The starting design is a nanobody modelled against a leucine-rich repeat domain-containing protein from Okeania, with its CDR3 loop lying across the target's strands.

Target sequence: MNFPKTNQQNQIPRRFRERIQVAKDKKLKELNLSNVSLSRDDEILTEIPTEVWKLEQLEVLNLRNNQLTNISESISKLTNLTRLYLGGNQLTTIPDSISKLRNLTGLDLSDNQLKNIPESISKLINLTGLYLGGNQLTNIPESITQLTNLIRLDLSDNQLTTIPDTNLRN

Starting nanobody: EVQLVESGGGLVQPGGSLRLSCTASGMTGFFPAIGWYRQAPGNQRELAATIYGEGGYEYADSVKGRFTISRDKNTVYLQMNSLKPEDTAVYYCHLEQDENDFPPTDYWGQGTQVTVSS

The two are predicted to dock like this:
């Protein structure tokens, strides 16, 4: 007999529930739901709270150092995001809908479990920083060369054998 | 560069009070989270209290109602009242700095010892 997984909306750490409520009440453009690397397990998110998807005004969303294993397609509702920080999670994939976040200038996916990134990442033409260090990537799509605004591209600590020829300056 | 300067630790009897301060310099970017974590011997470092740049306060359940965090510009204070022996720990100032399009970085002070006699 298989038990259904617990609905984690009611298990959101109180501190994050309070922060989400303040962001909702005050129409804040920035929401910090991050942890530090030594946080206790009961203070860590395993899913992004569904109330976050209602905060369409957000420009910065910080979810660093949680235990996220995937990102909901609902991320596409946050079209005003300019910075998305997902470093230090357990992500194995990134949804294609990330490409709808056309205003992104900074995308942090460092220290996850990614084996590839979607080709659609090349549609994020406003990116100036893309951080993919500390993953399990074996390749990077050639289309990444279309991101001509990149100033920072971090590919450290992966399993790459080749890297696309880009015009990045160190 | 970010620098965190802490002060205010010490030895106090149960029920006593201490006030910690931490001054951060070199802060940039959005969403500074600045506050205090603590670590007793043999334990993991855990949140005590934090302030977020967009507003909001965070307290561990174990200190709620007894500790008050406040901020004046780049200095954060932790007023610790009704101290108990289980509050004995090294208290670390913590800053999460978000610098435009860079991943946020965690900075730590050297720590200040708080000892509540048993």
């Amino acid at each position: 007999m298989n038990f259904p997984k617990t609905n984690q909306q009611n298990q959101i750490p109180r501190r994050f529930r309070e922060r989400i409520q303040v962001a909702k009440d005050k129409k804040l453009k920035e929401l910090n739901l991050s942890n530090v690397s030594l946080s206790r397990d009961d203070e860590i998110l395993t899913e992004i709270p569904t109330e976050v998807w209602k905060l369409e005004q957000l420009e910065v969303l910080n979810l660093r150092n949680n235990q996220l294993t995937n990102i909901s397609e609902s991320i596409s509702k946050l079209t005003n995001l300019t910075r998305l920080y997902l470093g230090g999670n357990q992500l194995t994939t990134i949804p294609d809908s990330i490409s709808k976040l056309r205003n992104l200038t900074g995308l942090d996916l460092s220290d996850n479990q990614l084996k590839n990134i979607p080709e659609s990442i090349s549609k994020l033409i406003n990116l100036t920083g893309l951080y993919l260090g500390g993953n399990q990537l074996t390749n990077i799509p050639e289309s990444i060369t279309q991101l001509t605004n990149l100033i920072r591209l971090d590919l450290s600590d992966n399993q790459l054998t080749t890297i696309p020829d880009t015009n990045l300056r160190n | 560069e970010v620098q965190l300067v802490e002060s205010g630790g010490g030895l106090v009897q149960p029920g006593g009070s201490l006030r910690l301060s931490c001054t951060a310099s070199g802060m940039t970017g959005f969403f500074p989270a600045i506050g205090w974590y603590r670590q007793a011997p043999g334990n993991q470092r855990e949140l005590a209290a934090t302030i977020y740049g967009e507003g909001g306060y965070e307290y561990a359940d174990s200190v709620k109602g007894r500790f008050t965090i406040s901020r004046d510009k780049n200095t954060v204070y932790l007023q610790m009242n009704s101290l108990k022996p289980e509050d004995t720990a090294v208290y670390y100032c913590h800053l999460e700095q978000d610098e435009n399009d860079f991943p946020p970085t965690d900075y730590w002070g050297q720590g200040t010892q708080v000892t509540v006699s048993s």

Numbering runs sequentially along each chain, without an antibody scheme. In CDR3, the binder's E96 and D106 form salt bridges with target R64, its D98 pairs with target R83, and its D101, F102 and P103 reach the area around target Y131 and R152. CDR2 and the nearby framework meet a charged helix carrying target R14, R15, E18 and R19, while the binder's Y37, H94 and W108 gather around target V36.

Every structure and every shift in binding described here comes from computation, and none has been checked by measurement. Each mutant is built on the running best and compared with it, and replacements always refer to the binder.

Does D106Y favour binding or disfavour it?

Prediction: Disfavours it, strongly. The CDR3 aspartate forms a salt bridge with target R64, and the mutant has no reliable pose. Tyrosine removes the negative charge and adds a bulky ring, either of which could unsettle this site. The starting design remains the running best.

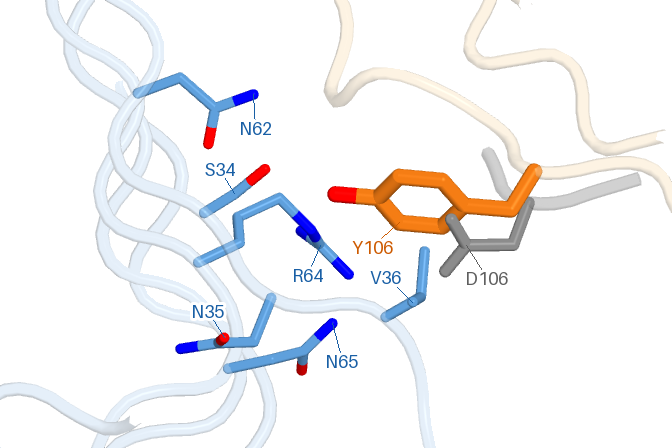
D106Y near target V36, N62 and R64, with the old side chain gray, the new one orange and target residues blue. Each close-up shows one of several predicted models, with close polar atoms joined by dashes; only those that persist from model to model count as bonds in the text.

Pick the right word for the D101N mutant's binding: stronger or weaker?

Prediction: Neither; about equal. In CDR3, asparagine keeps the hydrogen bond to target T128 and the backbone hydrogen bond to target Y131, but lets go of target T105 and G106. Those lost contacts, and the charge itself, seem dispensable in this design. The replacement is not kept.

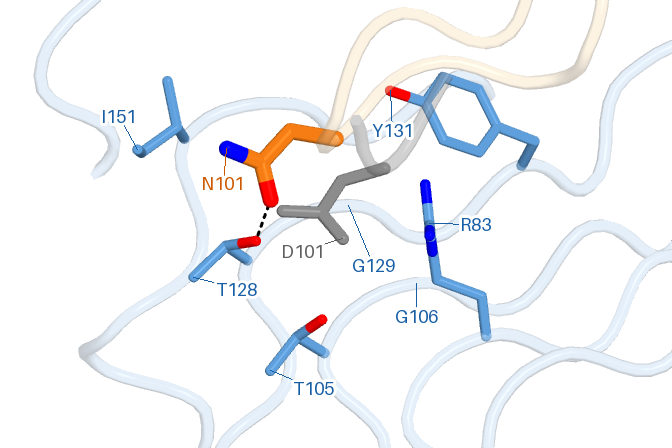
D101N beside target T105, G106, T128 and Y131.

Which better describes the E96R+F102L mutant: a stronger binder than the running best, or a weaker one?

Prediction: A much weaker one, with no dependable placement on the target. Both positions are in CDR3. E96 hydrogen-bonds to target N32, S34 and N62 and pairs with target R64, so arginine would bring positive charge against positive charge. That is a plausible cause, but the F102 ring that rests on target R152 disappears at the same time.

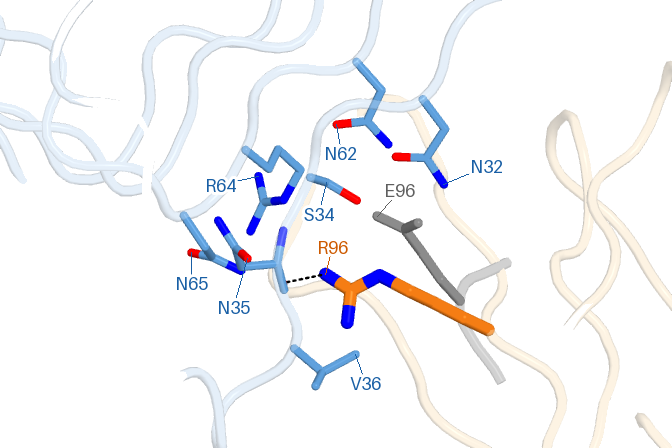
E96R among target N32, S34, N62 and R64.

Is E54Y+P103M a neutral change as far as binding goes?

Prediction: No, it is highly detrimental, and the mutant's pose is uncertain. E54 in CDR2 touches target L28 and sits near the like-charged target E30, while P103 in CDR3 lies against target D108 and Y131. Removing a possible repulsion looks attractive, but any benefit may be outweighed by tyrosine's bulk or the loss of proline's rigidity.

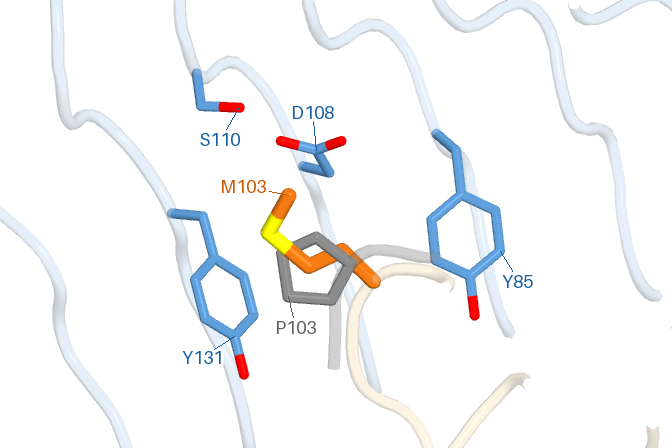
P103M beside target Y85, D108 and Y131.

Should I prioritize G53R+P104I when choosing which binders to make?

Prediction: Yes, prioritize it; binding rises. G53 in CDR2 has no lasting contact, whereas arginine forms a salt bridge with target E30, despite approaching the positive target R83. In CDR3, isoleucine gives up proline's backbone hydrogen bond to target R64 but extends the packing from target R64 and Y85 to N62. The binder's E54 also gains a hydrogen bond to the backbone of target E30, as binder F30 leaves that residue. Either replacement could be responsible, and both enter the running best.

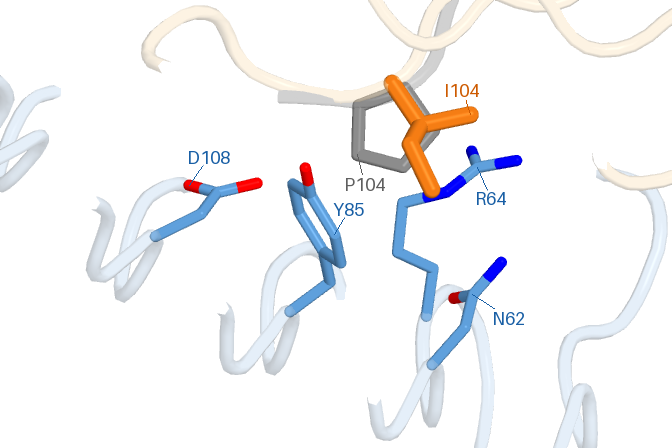
P104I against target N62, R64 and Y85.

Does E96F+D101S favour binding or disfavour it?

Prediction: Disfavours it, heavily, and no trustworthy pose emerges. Phenylalanine can reproduce neither E96's hydrogen bonds to target N32 and S34 nor its salt bridge with target R64. Serine may also be too short to reach target T128 as D101 does. The two CDR3 effects cannot be separated.

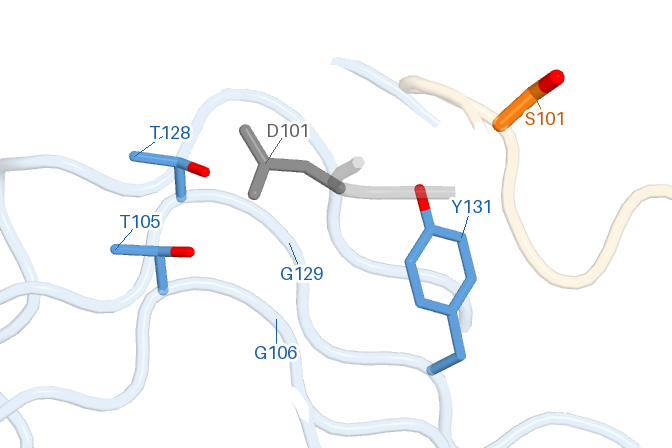
D101S laid onto the earlier design's pose, near target T105, T128 and Y131.

Pick the right word for the F102N mutant's binding: stronger or weaker?

Prediction: Weaker. Phenylalanine in CDR3 rests against target R152. Asparagine instead hydrogen-bonds to target Y131 and R152 and touches the Y131 ring, while binder N100 loses its hydrogen bond to target R83. New hydrogen bonds need not be a gain, since polar groups must shed water to make them, and an aromatic face may suit this arginine better.

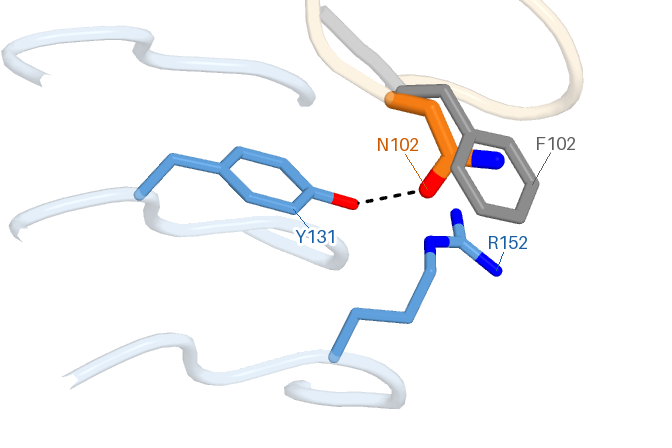
F102N beside target Y131 and R152.

Which better describes the N100W mutant: a stronger binder than the running best, or a weaker one?

Prediction: A weaker one. This CDR3 position trades a hydrogen bond to target R83 for contact with target I151, and binder I104 comes away from target N62. Although binder F102 gains a backbone hydrogen bond to target Y131, the large ring may shift the loop unfavourably.

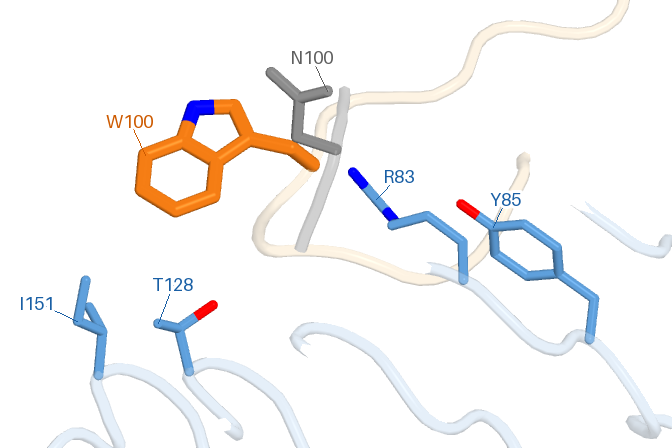
N100W near target R83, Y85 and I151.

Is D98Y a neutral change as far as binding goes?

Prediction: No, it is very detrimental. The CDR3 aspartate pairs with target R83 and hydrogen-bonds to target Y85, and with tyrosine the complex cannot be placed with confidence. The ring may be too large for this spot, though this mutant alone cannot distinguish crowding from loss of charge.

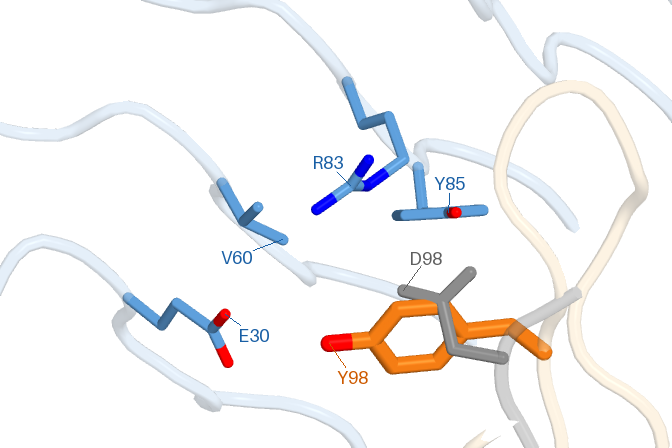
D98Y near target V60, R83 and Y85.

Should I prioritize E54D+P103S when choosing which binders to make?

Prediction: No, deprioritize it; binding falls sharply and the pose is in doubt. E54 in CDR2 now hydrogen-bonds to the backbone of target K29 and E30, which the shorter aspartate may struggle to reach. Serine in CDR3 removes the proline ring lying on target D108 and Y131. Both positions again change together, so neither can be singled out.

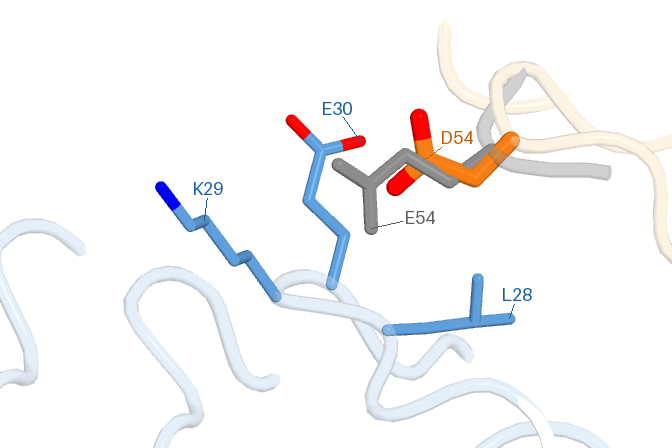
E54D beside target L28, K29 and E30.

Does R53W favour binding or disfavour it?

Prediction: Disfavours it, by a wide margin. The CDR2 salt bridge to target E30 disappears, and tryptophan finds no stable partner. Binder E54 also loses its hydrogen bond to the backbone of target E30, and binder E96 its salt bridge with target R64. A new salt bridge from binder E58 to target R15 does not compensate, suggesting that arginine helps seat the wider interface.

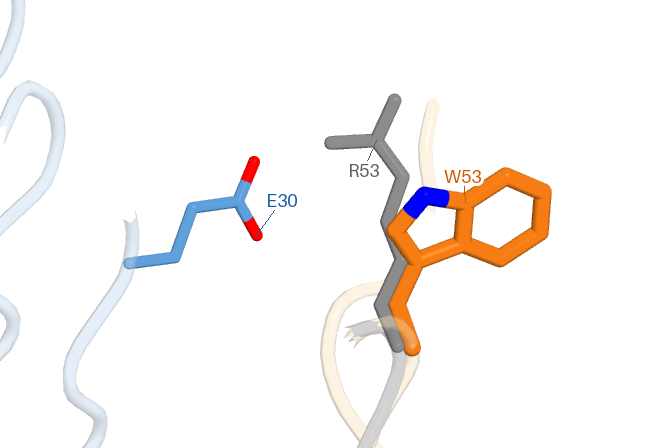
R53W beside target E30.

Pick the right word for the P32S mutant's binding: stronger or weaker?

Prediction: Stronger, and by a lot. This CDR1 position only grazes target N32 both before and after, so its own contacts do not explain the gain. Elsewhere, binder E58 pairs with target R15, binder D101 settles against target T105, and binder N100 now bonds to target R83 through its backbone. Releasing proline's constraint may let the loops settle better. P32S joins the running best.

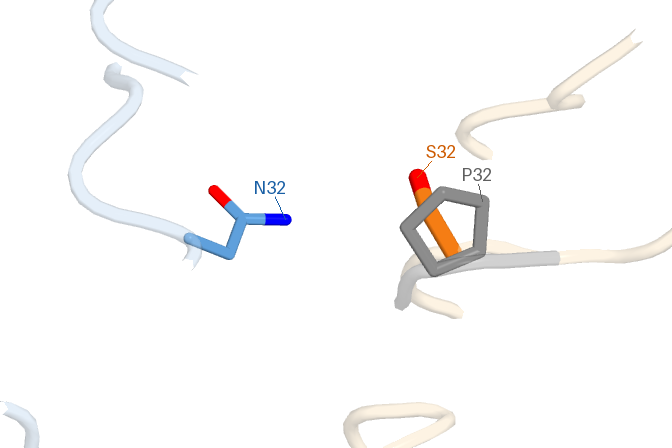
P32S beside target N32.

Which better describes the Y52H+D101E mutant: a stronger binder than the running best, or a weaker one?

Prediction: A weaker one. Histidine in CDR2 keeps tyrosine's contacts with target R19 and N32. The longer glutamate in CDR3 reaches target R152 for a salt bridge but abandons target T105, G106 and T128, and binder N100 loses its backbone hydrogen bonds to target R83 and Y85. The visible disruption centres on CDR3, although a cost from the smaller histidine ring cannot be excluded.

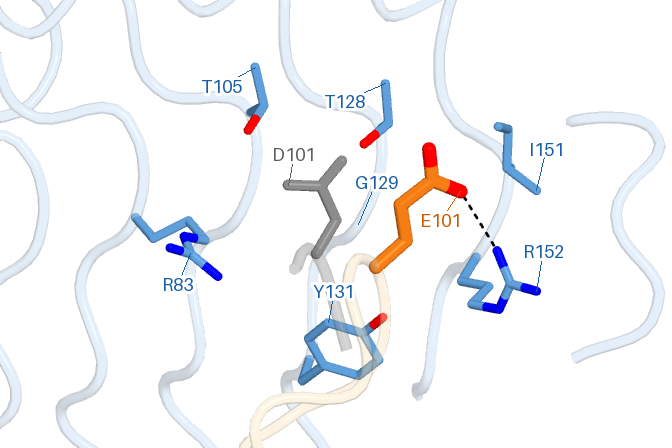
D101E among target T105, T128, Y131 and R152.

Is N100P a neutral change as far as binding goes?

Prediction: Yes, roughly neutral. Proline gives up this CDR3 position's backbone hydrogen bonds to target R83 and Y85, and binder D101 moves from target T105 and G106 to I151. Added packing of binder R53 on target E30 and binder D98 on target Y85 may balance the losses. The running best retains N100.

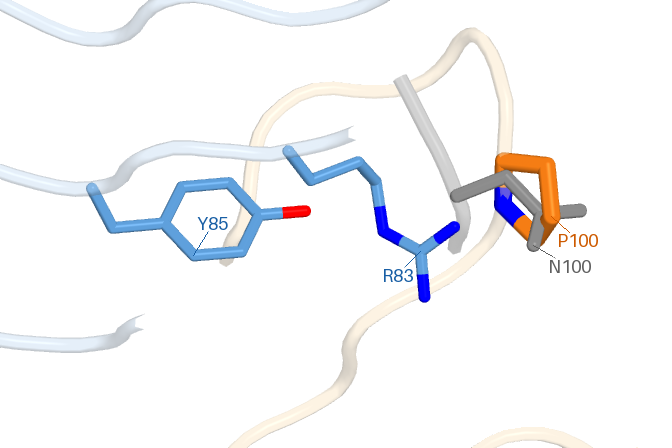
N100P beside target R83 and Y85.

Should I prioritize E54P+D106E when choosing which binders to make?

Prediction: No, deprioritize it; binding falls steeply. Proline in CDR2 still lies against target L28 and E30 but makes no hydrogen bonds to the backbone of target K29 and E30. Glutamate in CDR3 leaves target R64 and hydrogen-bonds to target S37 instead. Either loss could matter, and the second shows that keeping a charge does not guarantee keeping its salt bridge.

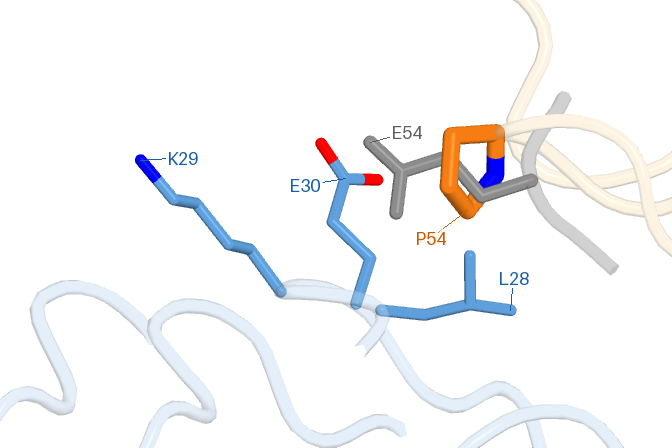
E54P beside target L28, K29 and E30.

Does G55F favour binding or disfavour it?

Prediction: Neither, it seems. Glycine in CDR2 only brushes target V22 and L28, while phenylalanine lies against target R19 and V22. There is apparently room for a ring, but the extra packing may be offset by losing glycine's backbone freedom. It is not carried forward.

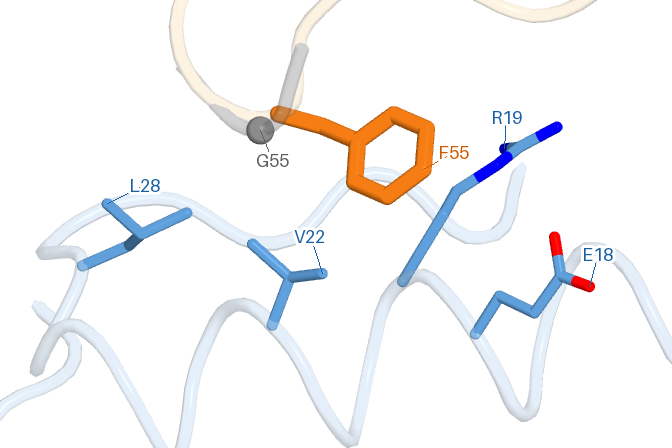
G55F near target R19, V22 and L28.

Pick the right word for the D98Q+I104L mutant's binding: stronger or weaker?

Prediction: Stronger. In CDR3, glutamine surrenders the salt bridge to target R83 and the hydrogen bond to target Y85, but also ends a like-charge approach to target E30. Leucine covers target N62, R64 and Y85 as isoleucine does. Binder S32 gains a hydrogen bond to target N32 and binder D101 a salt bridge with target R152, while binder E96 releases target S34. Neither replacement can claim the gain alone, but charge at position 98 is evidently optional here, making bulk the likelier problem with D98Y. Both enter the running best.

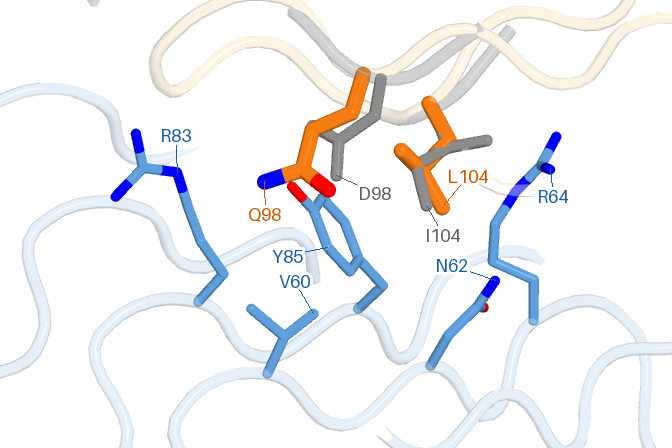
D98Q and I104L near target V60, N62, R64, R83 and Y85.

Which better describes the H94M+E96D mutant: a stronger binder than the running best, or a weaker one?

Prediction: A far weaker one. At the base of CDR3, methionine fails to maintain histidine's contact with target V36. Aspartate still pairs with target R64 but loses the hydrogen bonds to target N32 and N62, and binder D101 parts from target R152. Glutamate's reach may matter as well as its charge, though H94M could share the blame.

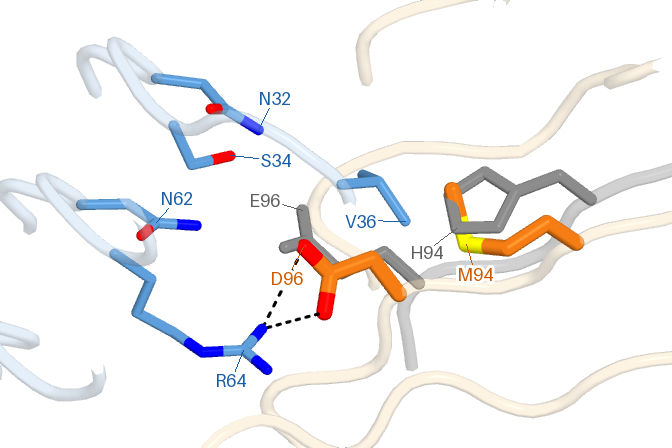
H94M and E96D near target N32, V36, N62 and R64.

The best design overall carries P32S, G53R, D98Q and P104L. It is predicted to bind far better than the start, with a confidently modelled interface.

Final nanobody: EVQLVESGGGLVQPGGSLRLSCTASGMTGFFSAIGWYRQAPGNQRELAATIYREGGYEYADSVKGRFTISRDKNTVYLQMNSLKPEDTAVYYCHLEQQENDFPLTDYWGQGTQVTVSS

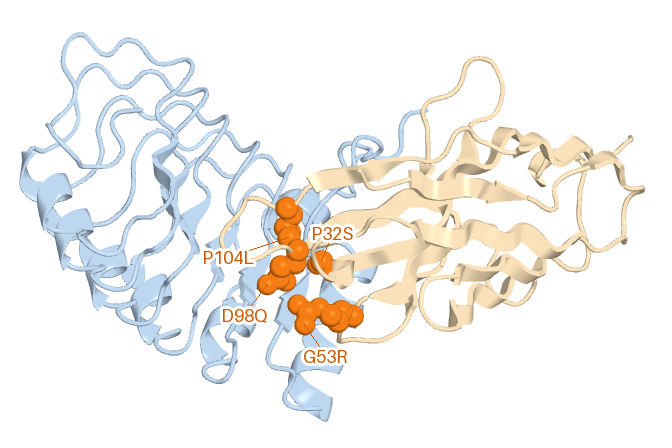
The whole final complex, with the target pale blue, the binder pale orange and the side chains that differ from the start as orange spheres.

Against this target, the predictions favour acidic side chains of the right length around target R64, supplied by binder E96 and D106. They also favour binder R53 opposite target E30, with binder E54 bonding to the adjacent target backbone, and serine over proline at binder position 32. The evidence for E54 and E96 comes only from paired replacements.

The favoured packing uses an aliphatic side chain at binder position 104 over target N62, R64 and Y85, an aromatic F102 on target R152, and P103 on target Y131, though P103 is never changed alone. The binder's Y37, H94 and W108 still surround target V36, and its Y52, E58, D61 and K64 hold the charged helix. Modest polar side chains suit binder positions 98 and 101, while G55F and N100P are tolerated without predicted benefit.

The predictions argue against large aromatic rings at binder positions 53, 98, 100 and 106, and against trading the F102 ring for asparagine's hydrogen bonds. They also urge caution with swaps between aspartate and glutamate, since every mutant containing one is predicted to bind more weakly, albeit always alongside a second replacement.